The target was an MPN domain-containing protein from Chloroflexota, possibly a single domain of it.

Target sequence: MQALEQEHLRVMLLDRRNRVMEIVDLYRGSVSSSQIRVGEIFREAVRKNASAIIVAHNHPSGDPTPSPDDVAVTRAILQAGKLLDVDVLDHLVIGQGCWVSLKERGLGFS

Starting nanobody, numbered sequentially along the chain: QVQLVESGGGSVQAGGSLRLSCAASGVTFSNINMGWFRQAPGKQREFVAAILAEGGDTYYADSVKGRFTITRDNAKNTMYLQMDSLKPEDTAVYYCNAVIVDPYSPGEQYWGQGTQVTVSS

The predicted pose of the binder on its target:
Amino acid sequence: MQALEQEHLRVMLLDRRNRVMEIVDLYRGSVSSSQIRVGEIFREAVRKNASAIIVAHNHPSGDPTPSPDDVAVTRAILQAGKLLDVDVLDHLVIGQGCWVSLKERGLGFS
Amino acid sequence: QVQLVESGGGSVQAGGSLRLSCAASGVTFSNINMGWFRQAPGKQREFVAAILAEGGDTYYADSVKGRFTITRDNAKNTMYLQMDSLKPEDTAVYYCNAVIVDPYSPGEQYWGQGTQVTVSS
Repeated sequence: MQALEQEHLRVMLLDRRNRVMEIVDLYRGSVSSSQIRVGEIFREAVRKNASAIIVAHNHPSGDPTPSPDDVAVTRAILQAGKLLDVDVLDHLVIGQGCWVSLKERGLGFS
Repeated sequence: QVQLVESGGGSVQAGGSLRLSCAASGVTFSNINMGWFRQAPGKQREFVAAILAEGGDTYYADSVKGRFTITRDNAKNTMYLQMDSLKPEDTAVYYCNAVIVDPYSPGEQYWGQGTQVTVSS
């Protein structure tokens, strides 16, 4: 029987000078990033008039390698950000002592 | 090809109402995020309202919250903006826009031609 792993997703809200306004902790307990509701990612950003966000989530395994689902959800986040006038600056996958930027890797952002 | 056709713009006195429509074609409507931006003369285009494809979540700029209501009708491939309690500062060209939900790209943003809304005091 496969055990469920807990995944955390955080959204950093940024002002016009890219300073962190707030960090919002959104999800716990999901085993797949494809189950993330994109609208929830933007709720506080729009409410608080953030100009940009950075999205980060961890892999409980400690391996920061982005999955195909991580790339798909990144595209959905970017698509919503264009409509909401909120810049999506990056999506970070957090591992143990390390991290990967999907923007630097050209995953989802291109 | 994706086309967005706006209608419903016009002139109205302050306190009045207008309903804008944006009909989308050339795309599966359930796969598009839709919204409205506006631009007054000499100002930058600004976000007004949006409605996401997934979940139907709605978002409003502070300046229109409580006065404007965005809805979508998937059967008619049309998004609506109900504008109530209009003020002279709402005068602008209103643009419908859409962003395709696409698992294989960051998505393209599409714009309508714009429709003029004029609110006189």

All structures and binding changes here were computed, and none was measured.

With Glu54 changed to Ile in CDR2 and Ile100 to Tyr in CDR3, the binder was predicted to bind less strongly than the starting design, the first baseline. Position 54 had no steady target contact with either side chain, and position 100 only grazed the target's Gln79. The contacts did not explain the loss.

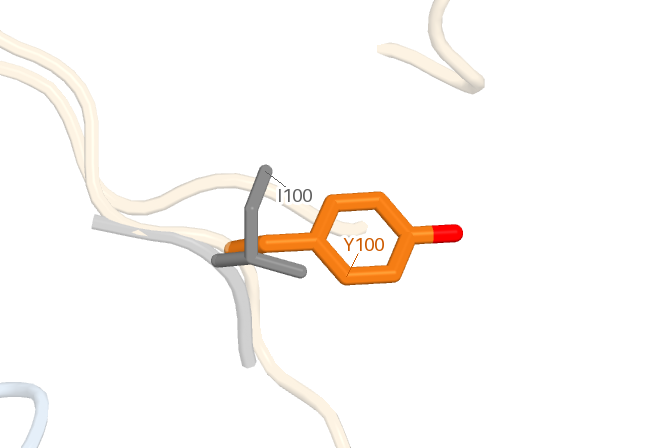
Ile100 to Tyr, with no target residue near enough to draw; close-ups show old side chains in gray, new ones in orange and target residues in blue. Each close-up shows one of several predicted models, with close polar atoms joined by dashes; the text counts only contacts that most of the models share.

The Gly35 to Trp variant, in CDR1, appeared a far weaker binder in the model. Gly35 had lain at the edge of contact with the target's Leu83, and the variant could not be placed reliably on the target. There was probably no room for an indole ring.

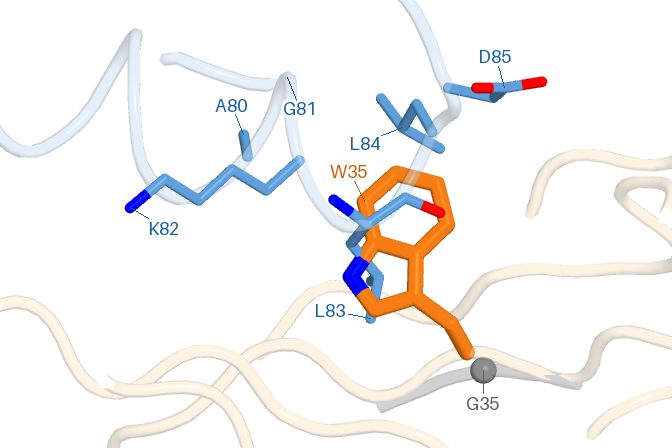
Gly35 to Trp, laid onto the baseline's pose, with target Ala80 through Asp85.

When Val99 to Leu was modelled in CDR3, the complex was greatly destabilized. Val99 had packed against Gln79, Lys82 and Leu83 on a target helix, whereas Leu gave no trustworthy binding mode. Leu is also hydrophobic but reaches farther, which suggested a close fit around the short, branched valine.

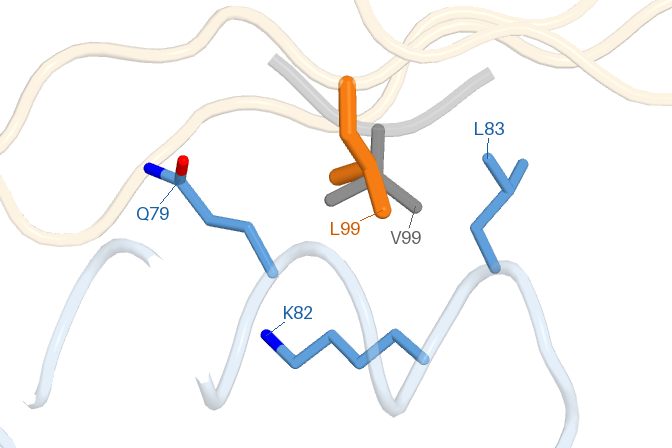
Val99 to Leu, with target Gln79, Lys82 and Leu83.

The Pro106 to Thr variant, also in CDR3, was expected to bind better. Like Pro, Thr packed on the target's Leu78 and made a backbone hydrogen bond to Lys82. It traded packing on target Ser110 for Phe109 and added a further hydrogen bond to Lys82. Having both a methyl and a hydroxyl plausibly suited this partly hydrophobic, partly polar spot. This variant became the baseline.

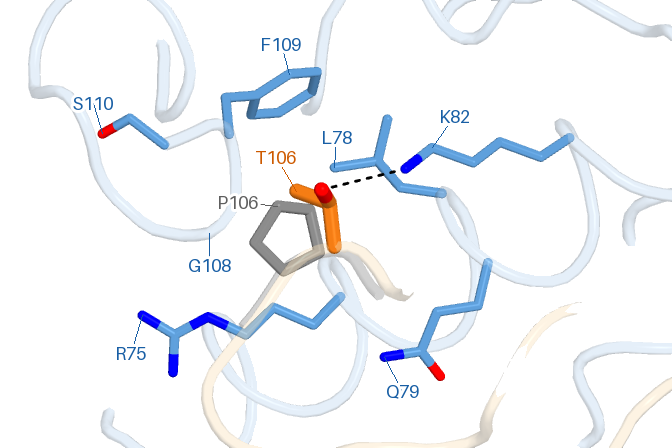
Pro106 to Thr, with target residues including Leu78, Lys82, Phe109 and Ser110.

Replacing Gly56 with Asn and Tyr59 with Leu in CDR2, along with Tyr104 with Asp in CDR3, made predicted binding stronger. Tyr59 had hydrogen-bonded to the backbone of target Gly39 and packed on Gly39, Phe42, Val46 and Leu84. The smaller Leu packed on Phe42, Arg43 and Leu84. Asp104 made a backbone hydrogen bond to target Arg75, which Tyr had only brushed, while position 56 stayed out of steady contact.

Elsewhere, the binder's Phe47 gained packing on target Val46, Leu52 packed on Val38, and Glu54 bonded to the Val38 backbone, while the binder's Ala50 eased away from Leu83. Leu59 may have let CDR2 settle closer, though its effect was not isolated. All three replacements entered the baseline.

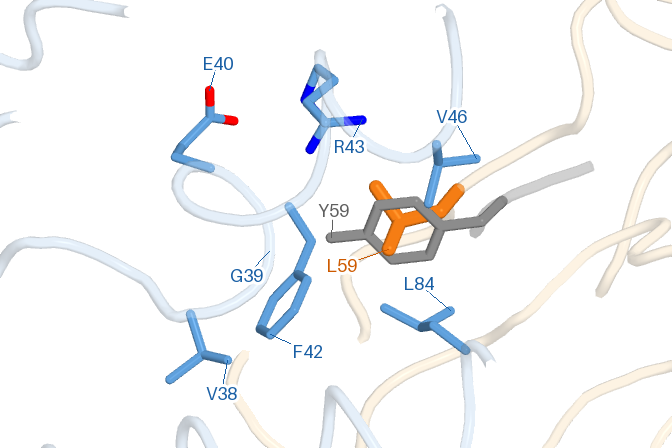
Tyr59 to Leu, with target residues including Gly39, Phe42, Arg43, Val46 and Leu84.

For Ser105 to Thr in CDR3, the predicted outcome was essentially no change in affinity. Both residues bonded to target Gln79 through the backbone, so the added methyl probably had little to do. Ser105 was kept.

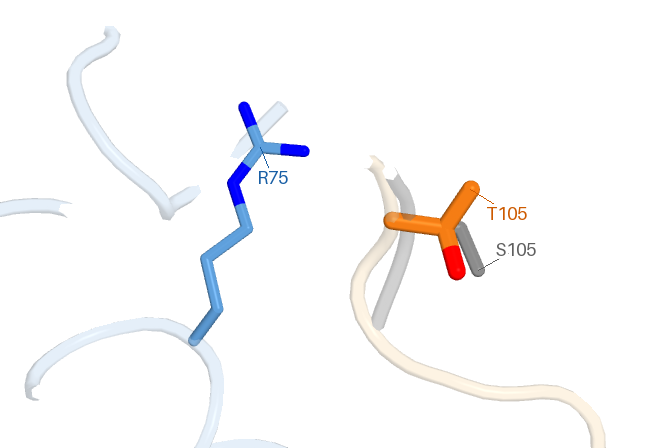
Ser105 to Thr, with target Arg75.

With Gln109 changed to Asp in CDR3, the binder was predicted to bind much less strongly. Asp still packed on target Lys82 but lost Gln's hydrogen bond to its backbone, as fits a shorter side chain with no donor. The binder's Asp104 also lost its bond to Arg75, while Asn97 gained packing on Leu83. These modest shifts did not clearly account for so large a drop.

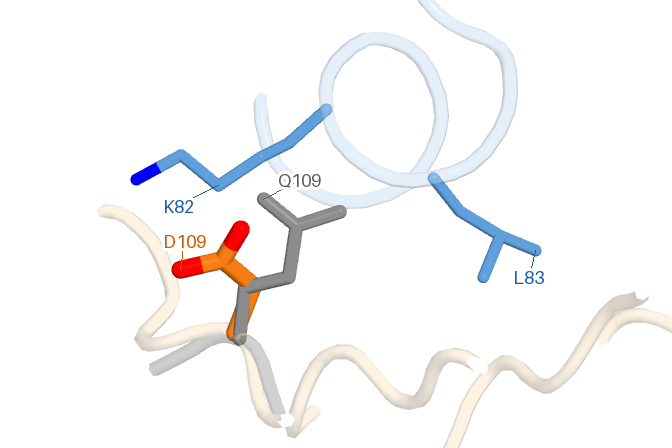
Gln109 to Asp, with target Lys82 and Leu83.

The variant combining Val99 to Gln, Thr106 to Val and Gly107 to Asn looked a far weaker binder when modelled. It had no dependable pose. All three original CDR3 residues had contacted target Lys82: Val99 by packing, Thr106 by hydrogen bonds and Gly107 through its backbone. Lengthening residue 99, removing the hydroxyl or giving up glycine's flexibility could each have been responsible.

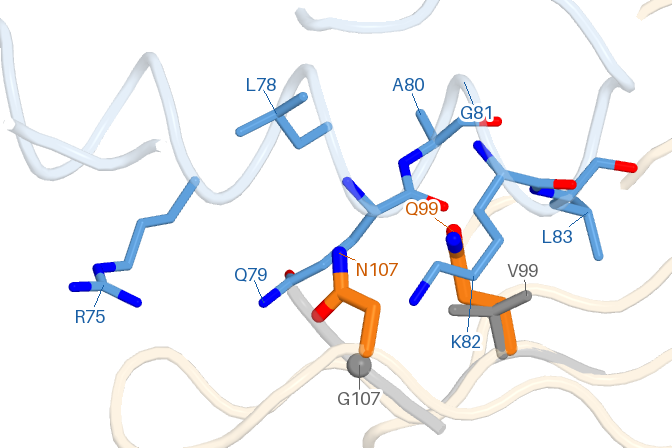
Val99 to Gln and Gly107 to Asn, laid onto the baseline's pose, with target residues including Gln79, Lys82 and Leu83.

When Ser105 to Glu was modelled, the stability of the complex was about the same. The backbone bond to target Gln79 survived again, and the new charge formed no salt bridge. The binder's Leu59 gained packing on Gly39, and Asp104 lost its bond to Arg75. The baseline stood.

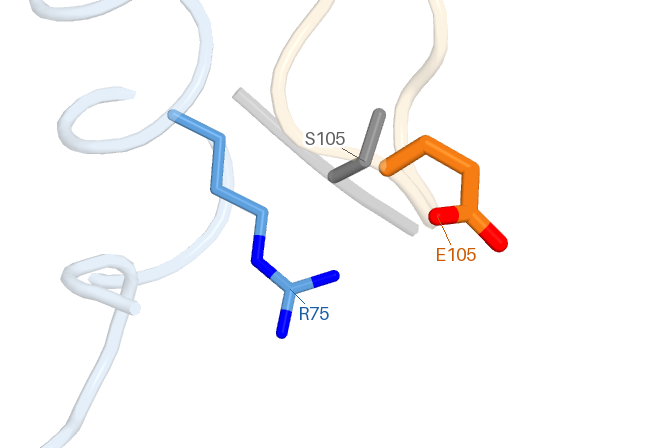
Ser105 to Glu, with target Arg75.

The Gln109 to Tyr variant was expected to bind about equally well. Like Asp, Tyr packed on target Lys82 without bonding to its backbone, so that bond alone could not explain the earlier loss. Here the binder's Asn97 packed on Leu83 and bonded to its backbone, and Leu59 reached Gly39. These contacts, or the larger uncharged side chain, may have compensated. Gln109 stayed.

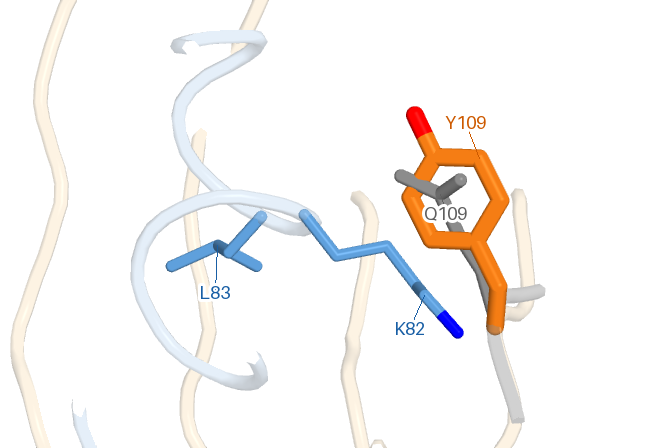
Gln109 to Tyr, with target Lys82 and Leu83.

Replacing Gly55 with Tyr in CDR2 and Ile100 with Glu in CDR3 strengthened predicted binding. Gly55 had made no steady contact, but Tyr packed on Arg37 in a target loop, and aromatic rings pair well with arginine's flat, charged end. Glu100, like Ile, only skimmed target Gln79, and the binder's Leu59 gained packing on Gly39. The contacts pointed to Tyr55, but the replacements were not tested separately. Both joined the baseline.

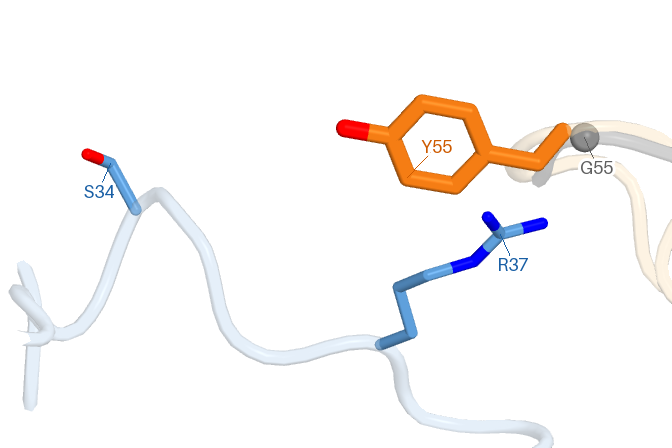
Gly55 to Tyr, with target Ser34 and Arg37.

For Leu59 to Tyr, Glu100 to Lys and Val101 to Asn together, the prediction was a large loss of affinity. Tyr59 regained its bond to the target's Gly39 backbone and its packing on Val46, and the binder's Ala50 returned to Leu83. However, the binder's Phe37, Phe47 and Leu52 lost their packing on Leu84, Val46 and Val38, respectively. Lys100 barely met target Gln79, and Asn101 added only a faint touch on Ala76. The bulkier Tyr may have displaced its neighbors, though the CDR3 changes could also have contributed.

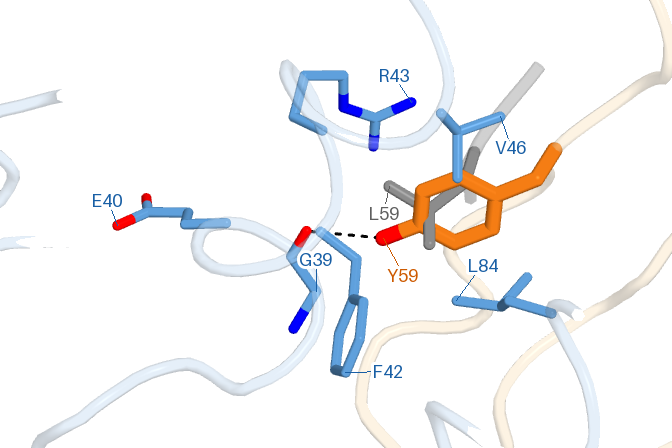
Leu59 to Tyr, with target residues including Gly39, Phe42, Arg43 and Val46.

With Leu59 changed to Tyr, Pro103 to Gln and Ser105 to Tyr, the binder was predicted to bind far less strongly. Gln103 kept the backbone bond to target Arg75, while Tyr105 gave up the one to Gln79 and packed on target Phe109 and Ser110. Tyr59 again bonded to Gly39, and the binder's Phe37, Phe47 and Leu52 lost the same packing as before. The repetition with different accompanying replacements strengthened the suspicion that Tyr59 disturbed this hydrophobic surface.

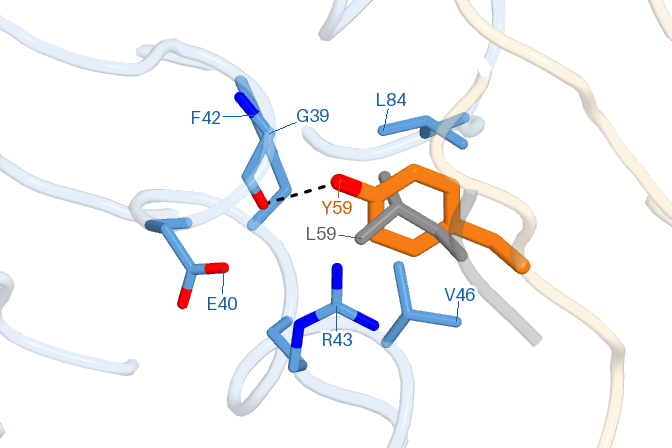
Leu59 to Tyr, with target residues including Phe42, Val46 and Leu84.

The variant with Ala50 to Leu and Leu52 to Phe, both in CDR2, appeared a much weaker binder in the model. Ala50 had sat just within reach of target Leu83 and Leu84, and Leu52 had packed on Val38. With both enlarged, no convincing complex emerged, perhaps because the patch was overfilled.

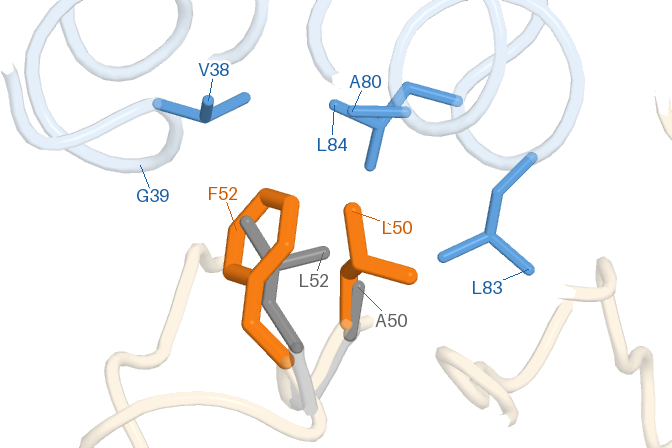
Ala50 to Leu and Leu52 to Phe, laid onto the baseline's pose, with target residues including Val38, Leu83 and Leu84.

When Asp57 to Arg was modelled in CDR2, the complex was sharply destabilized. Asp57 had formed a salt bridge with target Arg37. Arg found a new one with Glu40 but put positive charge beside Arg37. The binder's Thr58 lost its backbone bond to Arg43, and Leu59 lost packing on Gly39 and Phe42. Repulsion probably pushed this stretch out of position.

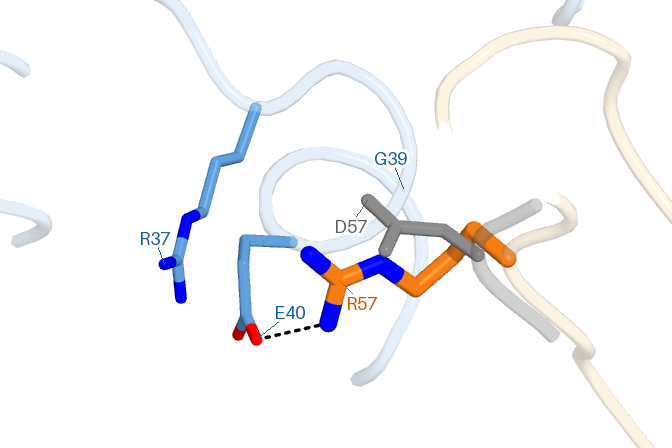
Asp57 to Arg, with target Arg37, Gly39 and Glu40.

The variant pairing Gly35 to Glu with Ser105 to Glu was expected to bind far worse. Its position on the target was too uncertain to assign contacts. Glu105 alone had been tolerated, which implicated Glu35. As with Trp, a side chain there probably crowded the space near target Leu83, this time also bringing charge to a hydrophobic surface.

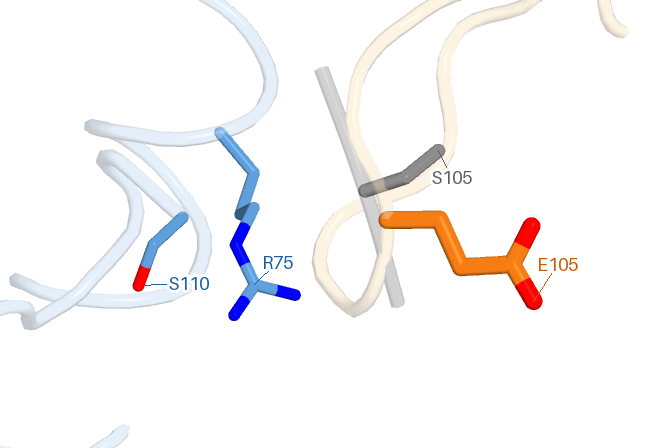
Ser105 to Glu, laid onto the baseline's pose, with target Arg75 and Ser110.

Replacing Ala50 with Leu, Asp102 with Ser and Ser105 with Thr made predicted binding much weaker. No reliable pose remained. Residues 102 and 105 had both bonded to target Gln79 through the backbone, and Thr105 alone had been neutral. Leu50, facing target Leu83 and Leu84, had now appeared in two variants without a clear pose, suggesting crowding, but Ser102 could not be excluded.

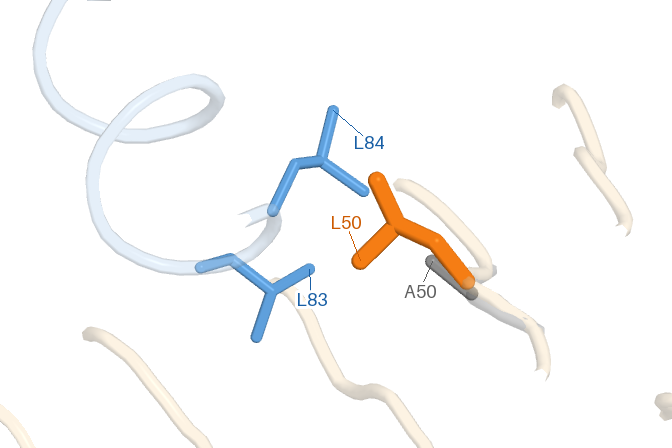
Ala50 to Leu, laid onto the baseline's pose, with target Leu83 and Leu84.

The best design carried Gly55 to Tyr, Gly56 to Asn, Tyr59 to Leu, Ile100 to Glu, Tyr104 to Asp and Pro106 to Thr. It was predicted to bind far better than the start, with a confidently modelled interface.

Final sequence: QVQLVESGGGSVQAGGSLRLSCAASGVTFSNINMGWFRQAPGKQREFVAAILAEYNDTLYADSVKGRFTITRDNAKNTMYLQMDSLKPEDTAVYYCNAVEVDPDSTGEQYWGQGTQVTVSS

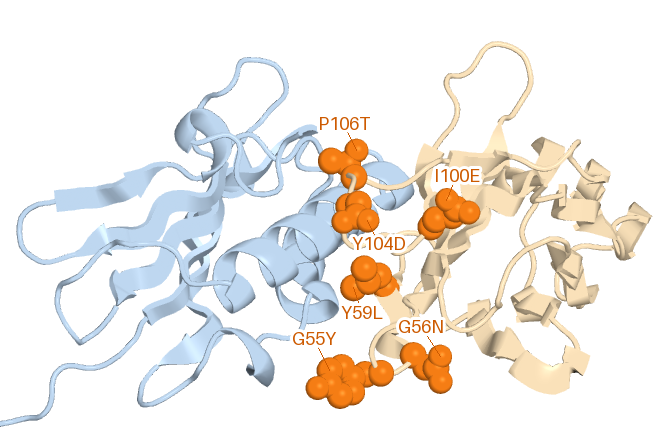
The final complex, with the target in pale blue, the binder in pale orange and side chains that differ from the start as orange spheres.

The predictions favored a binder that covered the target's Val38, Phe42, Val46, Leu83 and Leu84 with closely fitted side chains: framework Phe37 and Phe47, Asn33, Leu52, Leu59 and a compact Val99, with Gly35 and Ala50 left small. Target Arg37 was best met by an acid at binder position 57 and, probably, an aromatic ring at 55. Along the target helix from Arg75 to Lys82, the favored CDR3 made backbone hydrogen bonds from positions 102, 103, 105 and 107, with a small hydroxyl-bearing Thr at 106. Position 105 accepted Ser, Thr or Glu, and 109 accepted Gln or Tyr. The predictions argued against added bulk at 35 or 99, positive charge at 57 and Asp at 109, and, less certainly, against Tyr at 59 and enlarging 50 and 52.